# Changing a nanobody against a YgiT-type zinc finger protein

Target, a YgiT-type zinc finger protein: MIFRASCPECRTSSELSADALRLAIGGSHRTTFYSFTCPDCGSSVRKPAGDRIVELLTDGGVRTMRLHTG

Starting binder, a nanobody: QVQLVESGGRLVQTGGSLRLSCAASGDIFSIEFMGWFRQAPGKEREFVAAITSDGVLTYYADSVAGRFTISRDNAKNTVALQMNSLKPEDTAIYYCAAGASRRGEPAQDYWGQGTQVTVSS

Predicted complex (target, then binder):
């Protein structure tokens, strides 16, 4: 799966491998997000991830981290 | 509820191009992503491409990367799939899909009726 990300700060679109994305799964919707660092400007980008986005990113090989024991 | 209506499927020659469109209506603010799946006869439905509702991420299956482009018209709640360099292997029914959630409710998936794309050799 090929990912492209549009950076909100510099508005540049970049191709990212799954290794460039992180998915953090918390105990609630508010604590579940994906993140990446813009390769052009270096900005840290974090966005909420609902259940369907979590499934898409996991299927795409994005490394996940649970924020609680389990 | 969310309604999805696809359009644009037709017969094209190998190497040709085609643009599919999907319009969303109803509870559009609950949508997290929109995208396309496809199903050829006798095969499982497979992911093609998706775009998040904020436009930050787009995703492509390896089989279509570099040939297909998903885009979003925020003003019209419409996504499009531009399909270039079409191959007979791209022949399928293409389904628009939306993943949605609302606070305090289970996540929901919505599907369009499908539009047939046929690529002749």

The site spans target strands, including Ile2 to Ser6, Tyr34, Phe36 and Lys47, and helical residues, including Arg52, Ile53 and Leu56. Numbering runs sequentially along each chain. All structures and outcomes here are computed, not measured.

Each trial changes the template, the best design so far. The first template is the starting nanobody, which has no reliably modelled pose.

## Trial 1: tryptophan in place of Phe33, phenylalanine in place of Leu57

Q: Is this pair of changes predicted to gain binding?

A: No, it is predicted to lose binding. Both changes add bulk, in CDR1 and CDR2 respectively, but neither design docks convincingly, so contacts cannot explain the loss.

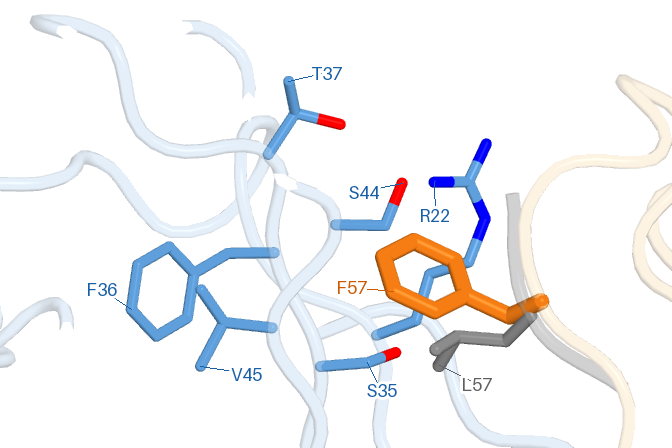
Phenylalanine (orange) in place of Leu57 (gray), near target Ser35, Phe36 and Val45 (blue), with the old binder laid onto the new pose. These views use one predicted model apiece and draw its polar contacts as dashes; some don't hold up in repeat predictions, and the text doesn't count them.

## Trial 2: phenylalanine in place of Glu32

Q: Is it fair to say this variant outperforms the template in predicted binding?

A: No, it underperforms. An aromatic ring replaces a negative charge in CDR1, and the binder's placement remains too uncertain to show why that hurts.

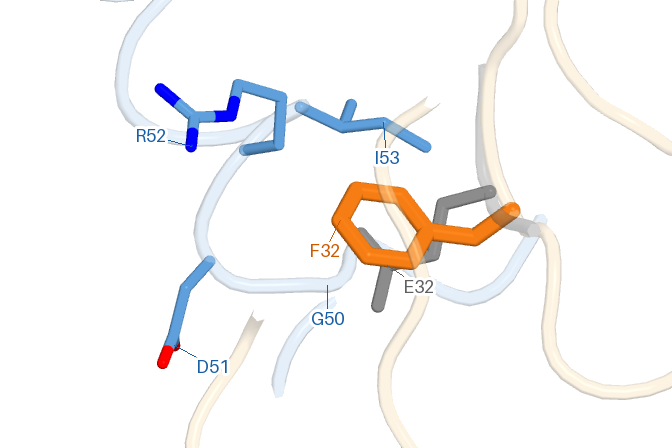
Phenylalanine in place of Glu32, near target Gly50, Asp51, Arg52 and Ile53.

## Trial 3: serine in place of Thr58

Q: With this change, would the binder be expected to hold on more firmly?

A: Yes, more firmly, and the variant becomes the template. A credible pose appears, with Ser58 in CDR2 forming a backbone-to-backbone hydrogen bond to target Arg4. The side chain takes no part in that bond, so losing threonine's methyl group may help indirectly, by letting the backbone settle against the target strand.

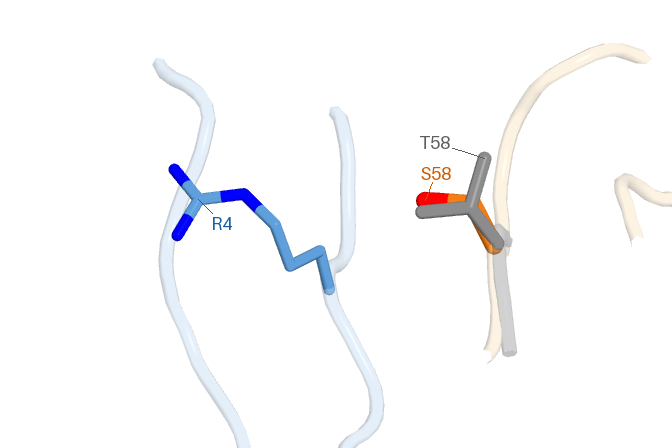
Serine in place of Thr58, beside target Arg4.

## Trial 4: serine in place of Val56

Q: Which is predicted to bind more tightly, this variant or the template?

A: The template, by a wide margin. Val56 in CDR2 rests against target Phe36 and shares a backbone hydrogen bond with target Ser6. With serine, the pose becomes unreliable, suggesting that a small polar group cannot replace that hydrophobic contact.

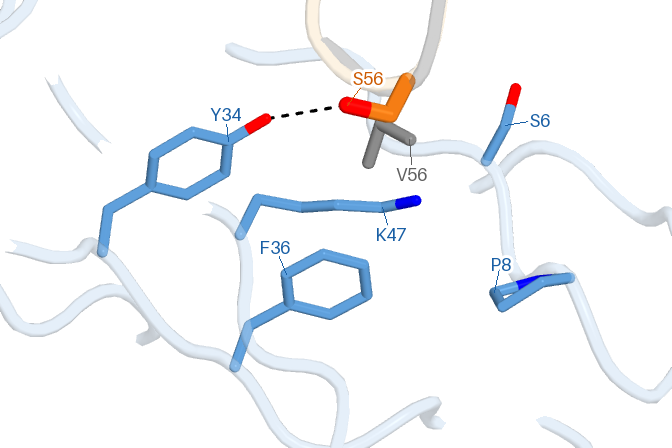
Serine in place of Val56, near target Ser6 and Phe36.

## Trial 5: threonine in place of Tyr59

Q: In short, what is the expected effect on binding?

A: A large enhancement, and the change is kept. Tyr59 in CDR2 touches target Met1, Phe3, Leu56 and Leu57, whereas threonine touches just Phe3. Fewer contacts do better here, perhaps because the ring crowds the interface and threonine, compact and suited to strands, allows a closer fit.

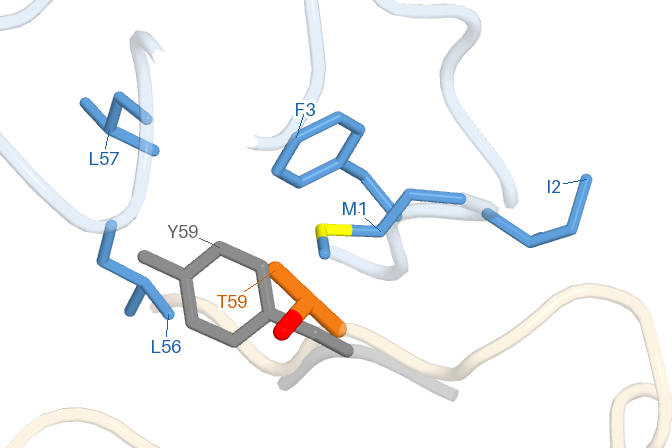
Threonine in place of Tyr59, near target Met1, Phe3, Leu56 and Leu57.

## Trial 6: aspartate in place of Gly99

Q: Should this count as a predicted gain in binding?

A: No, as a loss. Gly99 in CDR3 only grazes target Arg52, while aspartate presses against it and forms a salt bridge. The contacts do not explain the result; burying a charge or losing glycine's flexibility may cost more than the bridge returns.

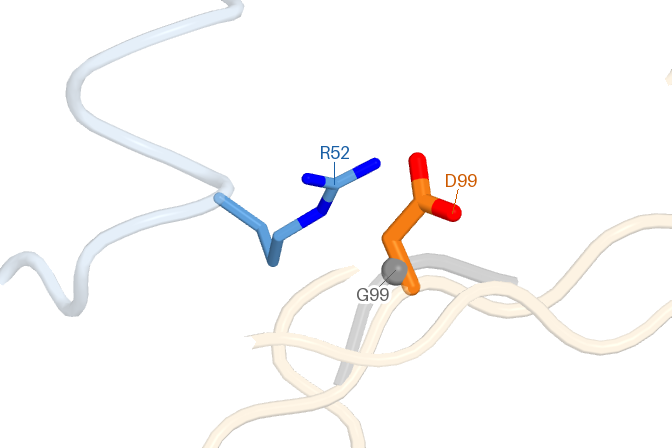
Aspartate in place of Gly99, beside target Arg52.

## Trial 7: phenylalanine in place of Leu57, serine in place of Ala100

Q: Does this variant outperform the template in predicted binding?

A: No, it falls far short and has no dependable pose. In the template, binder Leu57 nestles among target Phe3, Ala5, Leu21 and Tyr34, while Ala100 in CDR3 only brushes target Arg52. A ring may overfill that hydrophobic pocket, though the two effects cannot be separated.

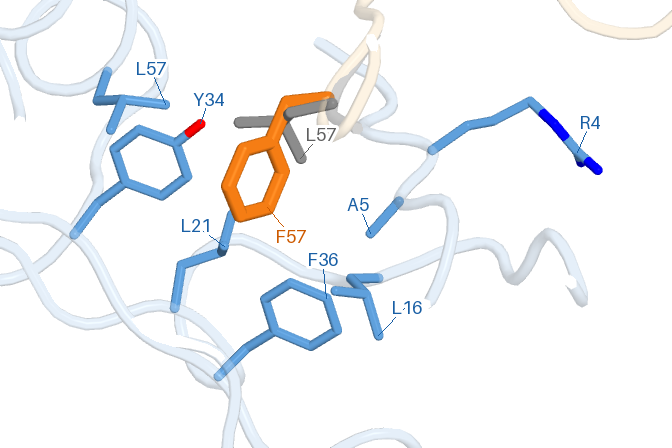
Phenylalanine in place of Leu57, near target Ala5, Leu21, Tyr34 and Phe36.

## Trial 8: valine in place of Thr52, isoleucine in place of Leu57

Q: Would these changes give a firmer predicted hold?

A: Yes, firmer, and both carry forward. Thr52 in CDR2 skims target Tyr34 and Ile53; valine, similarly shaped but nonpolar, packs against Ile53. Binder Ile57 keeps leucine's contacts with target Ala5, Leu21 and Tyr34 and trades Phe3 for Phe36.

Binder Asp54 also gains a hydrogen bond to target Tyr34, while binder Glu32 loses one to the backbone of target Gly50. Better hydrophobic fit is a plausible cause, but neither change can be credited alone.

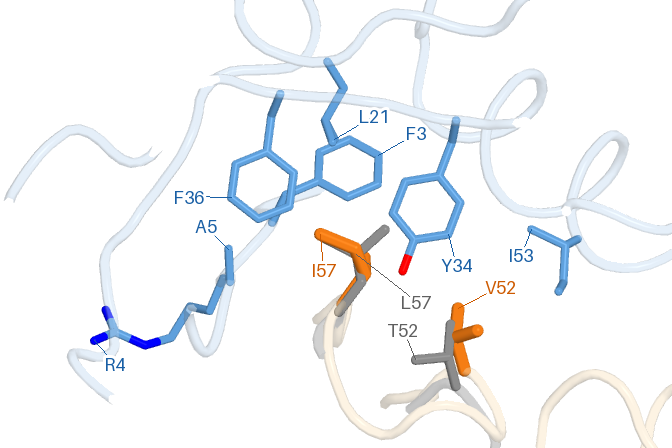
Valine in place of Thr52 and isoleucine in place of Leu57, near target Ala5, Leu21, Tyr34, Phe36 and Ile53.

## Trial 9: alanine in place of Asp54

Q: Between this variant and the template, which has the tighter modelled binding?

A: The template does. Alanine in this CDR2 position gives up the hydrogen bond to target Tyr34 and touches target Lys47 instead. Binder Val56 gains contact with both, but that packing apparently cannot replace aspartate's polar interaction.

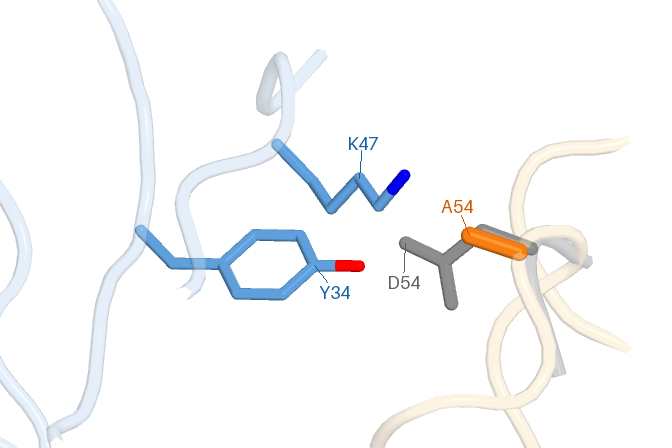
Alanine in place of Asp54, near target Tyr34 and Lys47.

## Trial 10: glycine in place of Asp54, glycine in place of Ser58

Q: Briefly, what should this pair be expected to do to binding?

A: Diminish it greatly. Gly54 loses the bond to target Tyr34 and finds no lasting partner, although binder Val56 gains contact with target Tyr34 and Lys47. Gly58 keeps the backbone bond to target Arg4. Besides removing aspartate, two glycines may leave CDR2 too flexible.

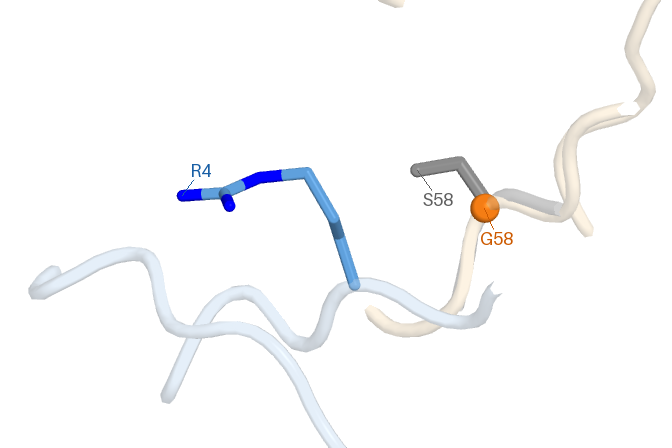
Glycine in place of Ser58, beside target Arg4.

## Trial 11: tyrosine in place of Asp109

Q: Is this a gain-of-binding variant in the predictions?

A: No, it is about neutral, and the template stays. Asp109 in CDR3 forms a salt bridge with target Arg52. Tyrosine instead lies against target Arg52 and Glu55 and hydrogen-bonds to Glu55, seemingly an even trade.

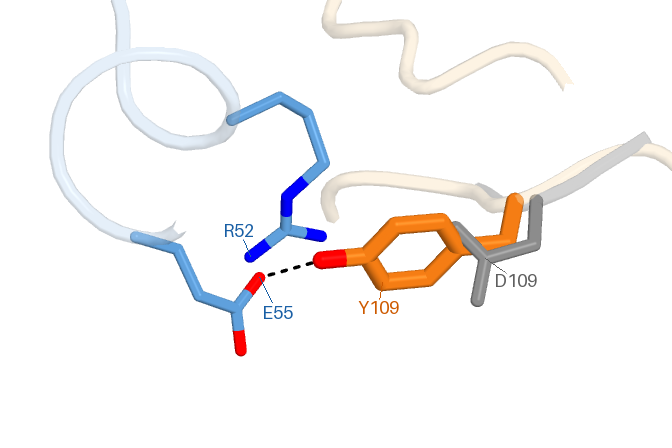
Tyrosine in place of Asp109, near target Arg52 and Glu55.

## Trial 12: asparagine in place of Gly55, proline in place of Asp109

Q: Can this variant be said to beat the template in predicted binding?

A: No, they are on par, so neither change is kept. Position 55 in CDR2 has only glancing contact with target Ser6 either way. Proline loses the salt bridge to target Arg52 without a steady replacement, suggesting that the bridge is dispensable.

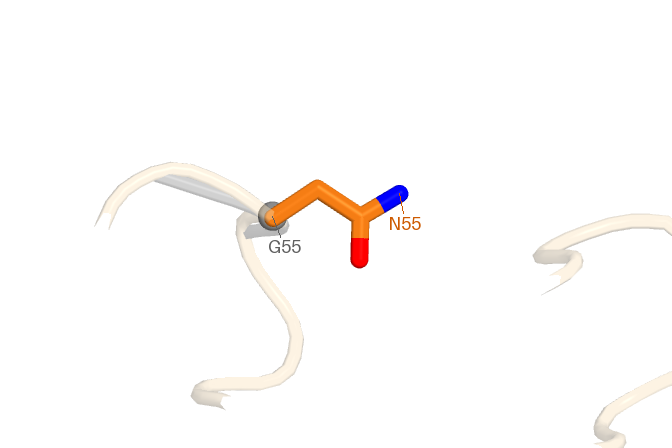
Asparagine in place of Gly55, with no target residue close enough to draw.

## Trial 13: leucine in place of Phe33, leucine in place of Ile57

Q: Would the binder be expected to grip more firmly with these changes?

A: No, about as firmly as before, and the template stands. Leu33, like phenylalanine, contacts target Arg52 and Leu56. Binder Leu57 stays in its pocket, trading target Phe36 for Phe3.

Binder Asp54 exchanges its bond to target Tyr34 for a salt bridge with target Lys47. Binder Glu32 regains its bond to target Gly50, and binder Phe47 meets target Leu56. These conservative hydrophobic swaps seem to rearrange the interface without strengthening it.

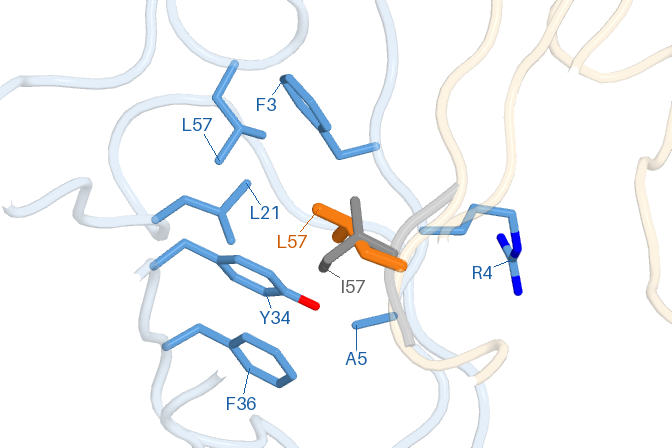
Leucine in place of Ile57, near target Phe3, Ala5, Leu21, Tyr34 and Phe36.

## Trial 14: tryptophan in place of Val56, tyrosine in place of Asp109

Q: Which is expected to bind more tightly, variant or template?

A: The template, by far. Trp56 keeps the backbone bond to target Ser6 but leaves target Phe36 for Ser6, Pro8 and Lys47. Tyr109 again replaces the salt bridge with packing on target Arg52 and a bond to Glu55. Since that change alone is neutral, tryptophan's bulk is the likelier cause.

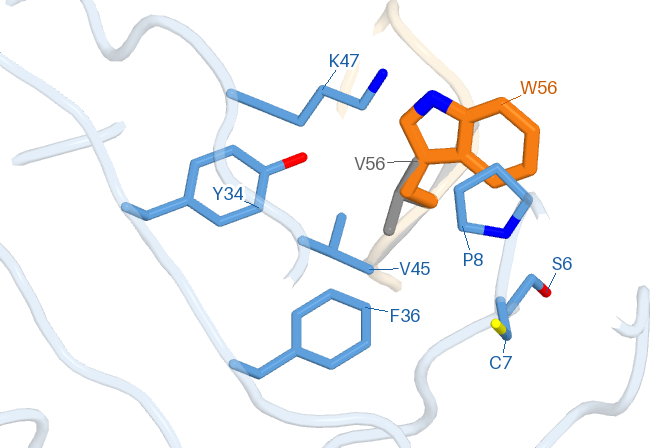
Tryptophan in place of Val56, near target Ser6, Pro8, Phe36 and Lys47.

## Trial 15: leucine in place of Val56, glycine in place of Ser58

Q: What is the predicted effect on binding?

A: Essentially none, so the template remains. Both positions keep their backbone bonds. Leu56 shifts from target Phe36 to Ser6, Pro8 and Lys47, as tryptophan does, so size may matter more here than touching Phe36.

Binder Ile57 loses target Leu21, while binder Asp54 packs against target Tyr34 and binder Ala100 and Ser101 engage target Arg52. These shifts may offset one another.

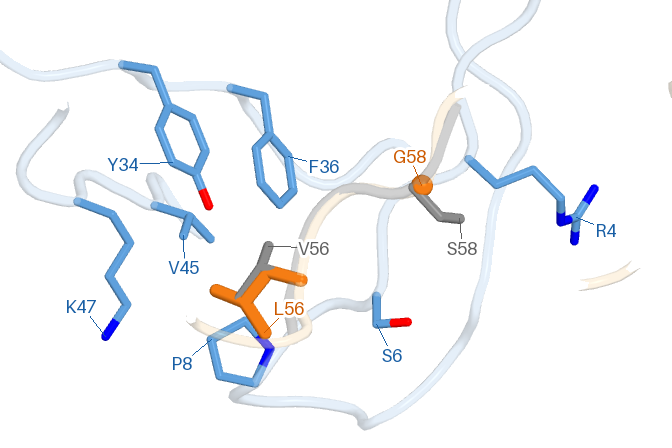
Leucine in place of Val56 and glycine in place of Ser58, near target Arg4, Ser6, Pro8 and Lys47.

## Trial 16: arginine in place of Ile57, valine in place of Ala100

Q: Does this pair gain binding in the model?

A: No, it loses heavily, and no trustworthy pose remains. Binder Ile57 sits among target Ala5, Leu21, Tyr34 and Phe36, a poor environment for a long, charged side chain. That is the likelier problem, as Ala100 hardly reaches target Arg52, but valine may contribute.

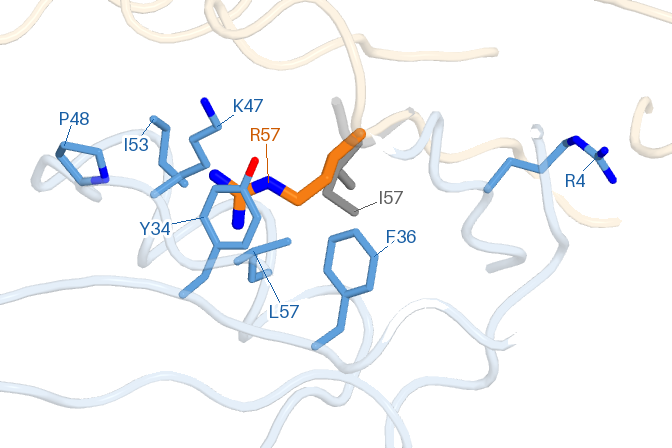
Arginine in place of Ile57, near target Tyr34, Phe36 and Ile53, with the variant laid onto the template's pose.

## Trial 17: lysine in place of Asp54, alanine in place of Ser58

Q: Is this variant predicted to outperform the template?

A: No, it underperforms badly. Ala58 preserves the backbone bond to target Arg4, but Lys54 loses the bond to target Tyr34 and makes no stable contact. A positive charge near target Lys47 may be unfavorable, although the pair does not isolate it.

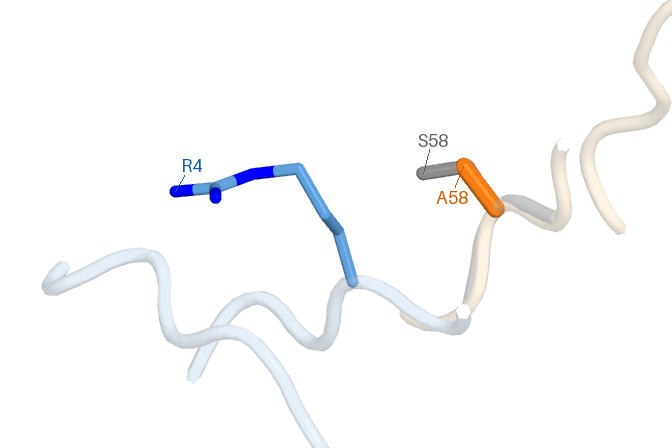
Alanine in place of Ser58, beside target Arg4.

## Trial 18: tyrosine in place of Thr59, asparagine in place of Gly99

Q: With both changes, would the modelled hold be firmer?

A: No, far less firm, and the pose becomes uncertain. In the template, Thr59 touches target Met1 and Phe3, and Gly99 grazes target Arg52. Earlier trials favor the smaller residue at each position, so both changes may contribute.

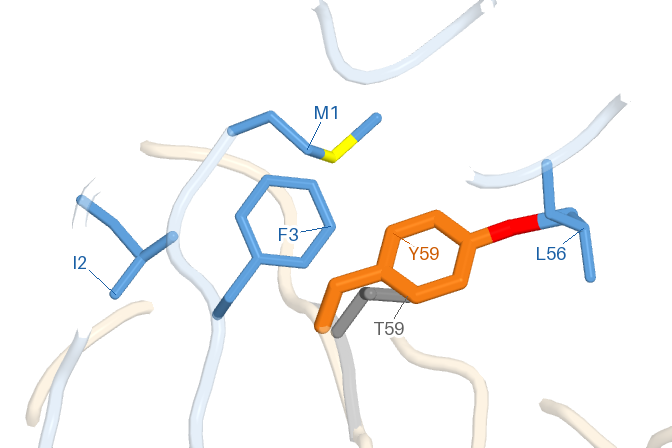
Tyrosine in place of Thr59, near target Met1, Phe3 and Leu56.

## The final design

The best design is the template from trial 8, carrying Val52, Ile57, Ser58 and Thr59. It has a confidently modelled interface and far better predicted binding than the start.

Final sequence: QVQLVESGGRLVQTGGSLRLSCAASGDIFSIEFMGWFRQAPGKEREFVAAIVSDGVISTYADSVAGRFTISRDNAKNTVALQMNSLKPEDTAIYYCAAGASRRGEPAQDYWGQGTQVTVSS

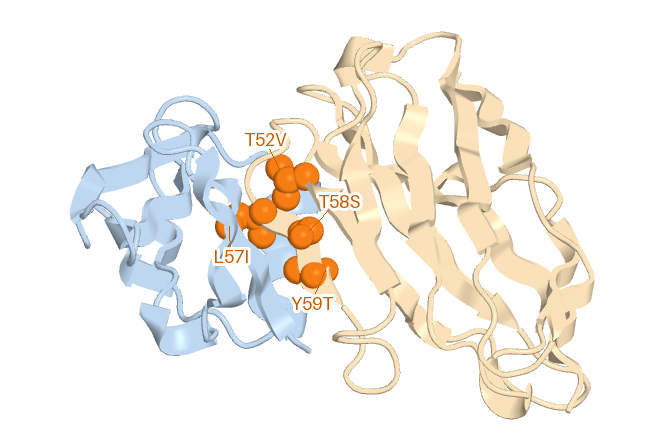
The final complex, target in pale blue and binder in pale orange, with side chains that differ from the start as orange spheres.

## What this target wants from a binder

The predictions favor a binder that runs alongside the target's first strand, with backbone bonds from binder Val56, Ser58 and framework Tyr60 to target Ser6, Arg4 and Ile2. Along that stretch they favor valine or possibly leucine at 56, isoleucine or leucine in the hydrophobic pocket at 57, and serine at 58 and threonine at 59. Aspartate is preferred at 54, near target Tyr34 and Lys47.

On the helix, binder Val52 meets target Ile53, and a hydrophobic residue at 33 covers target Arg52 and Leu56. Binder Glu32 hydrogen-bonds to the backbone of target Asp51, Arg52 and Ile53, while position 109 tolerates varied side chains.

The predictions disfavor serine at 56, tyrosine at 59, aspartate at 99 and losing the acid at 54. Paired changes also warn against tryptophan at 56 and phenylalanine or arginine at 57. An extra contact or salt bridge is not enough by itself to improve predicted binding.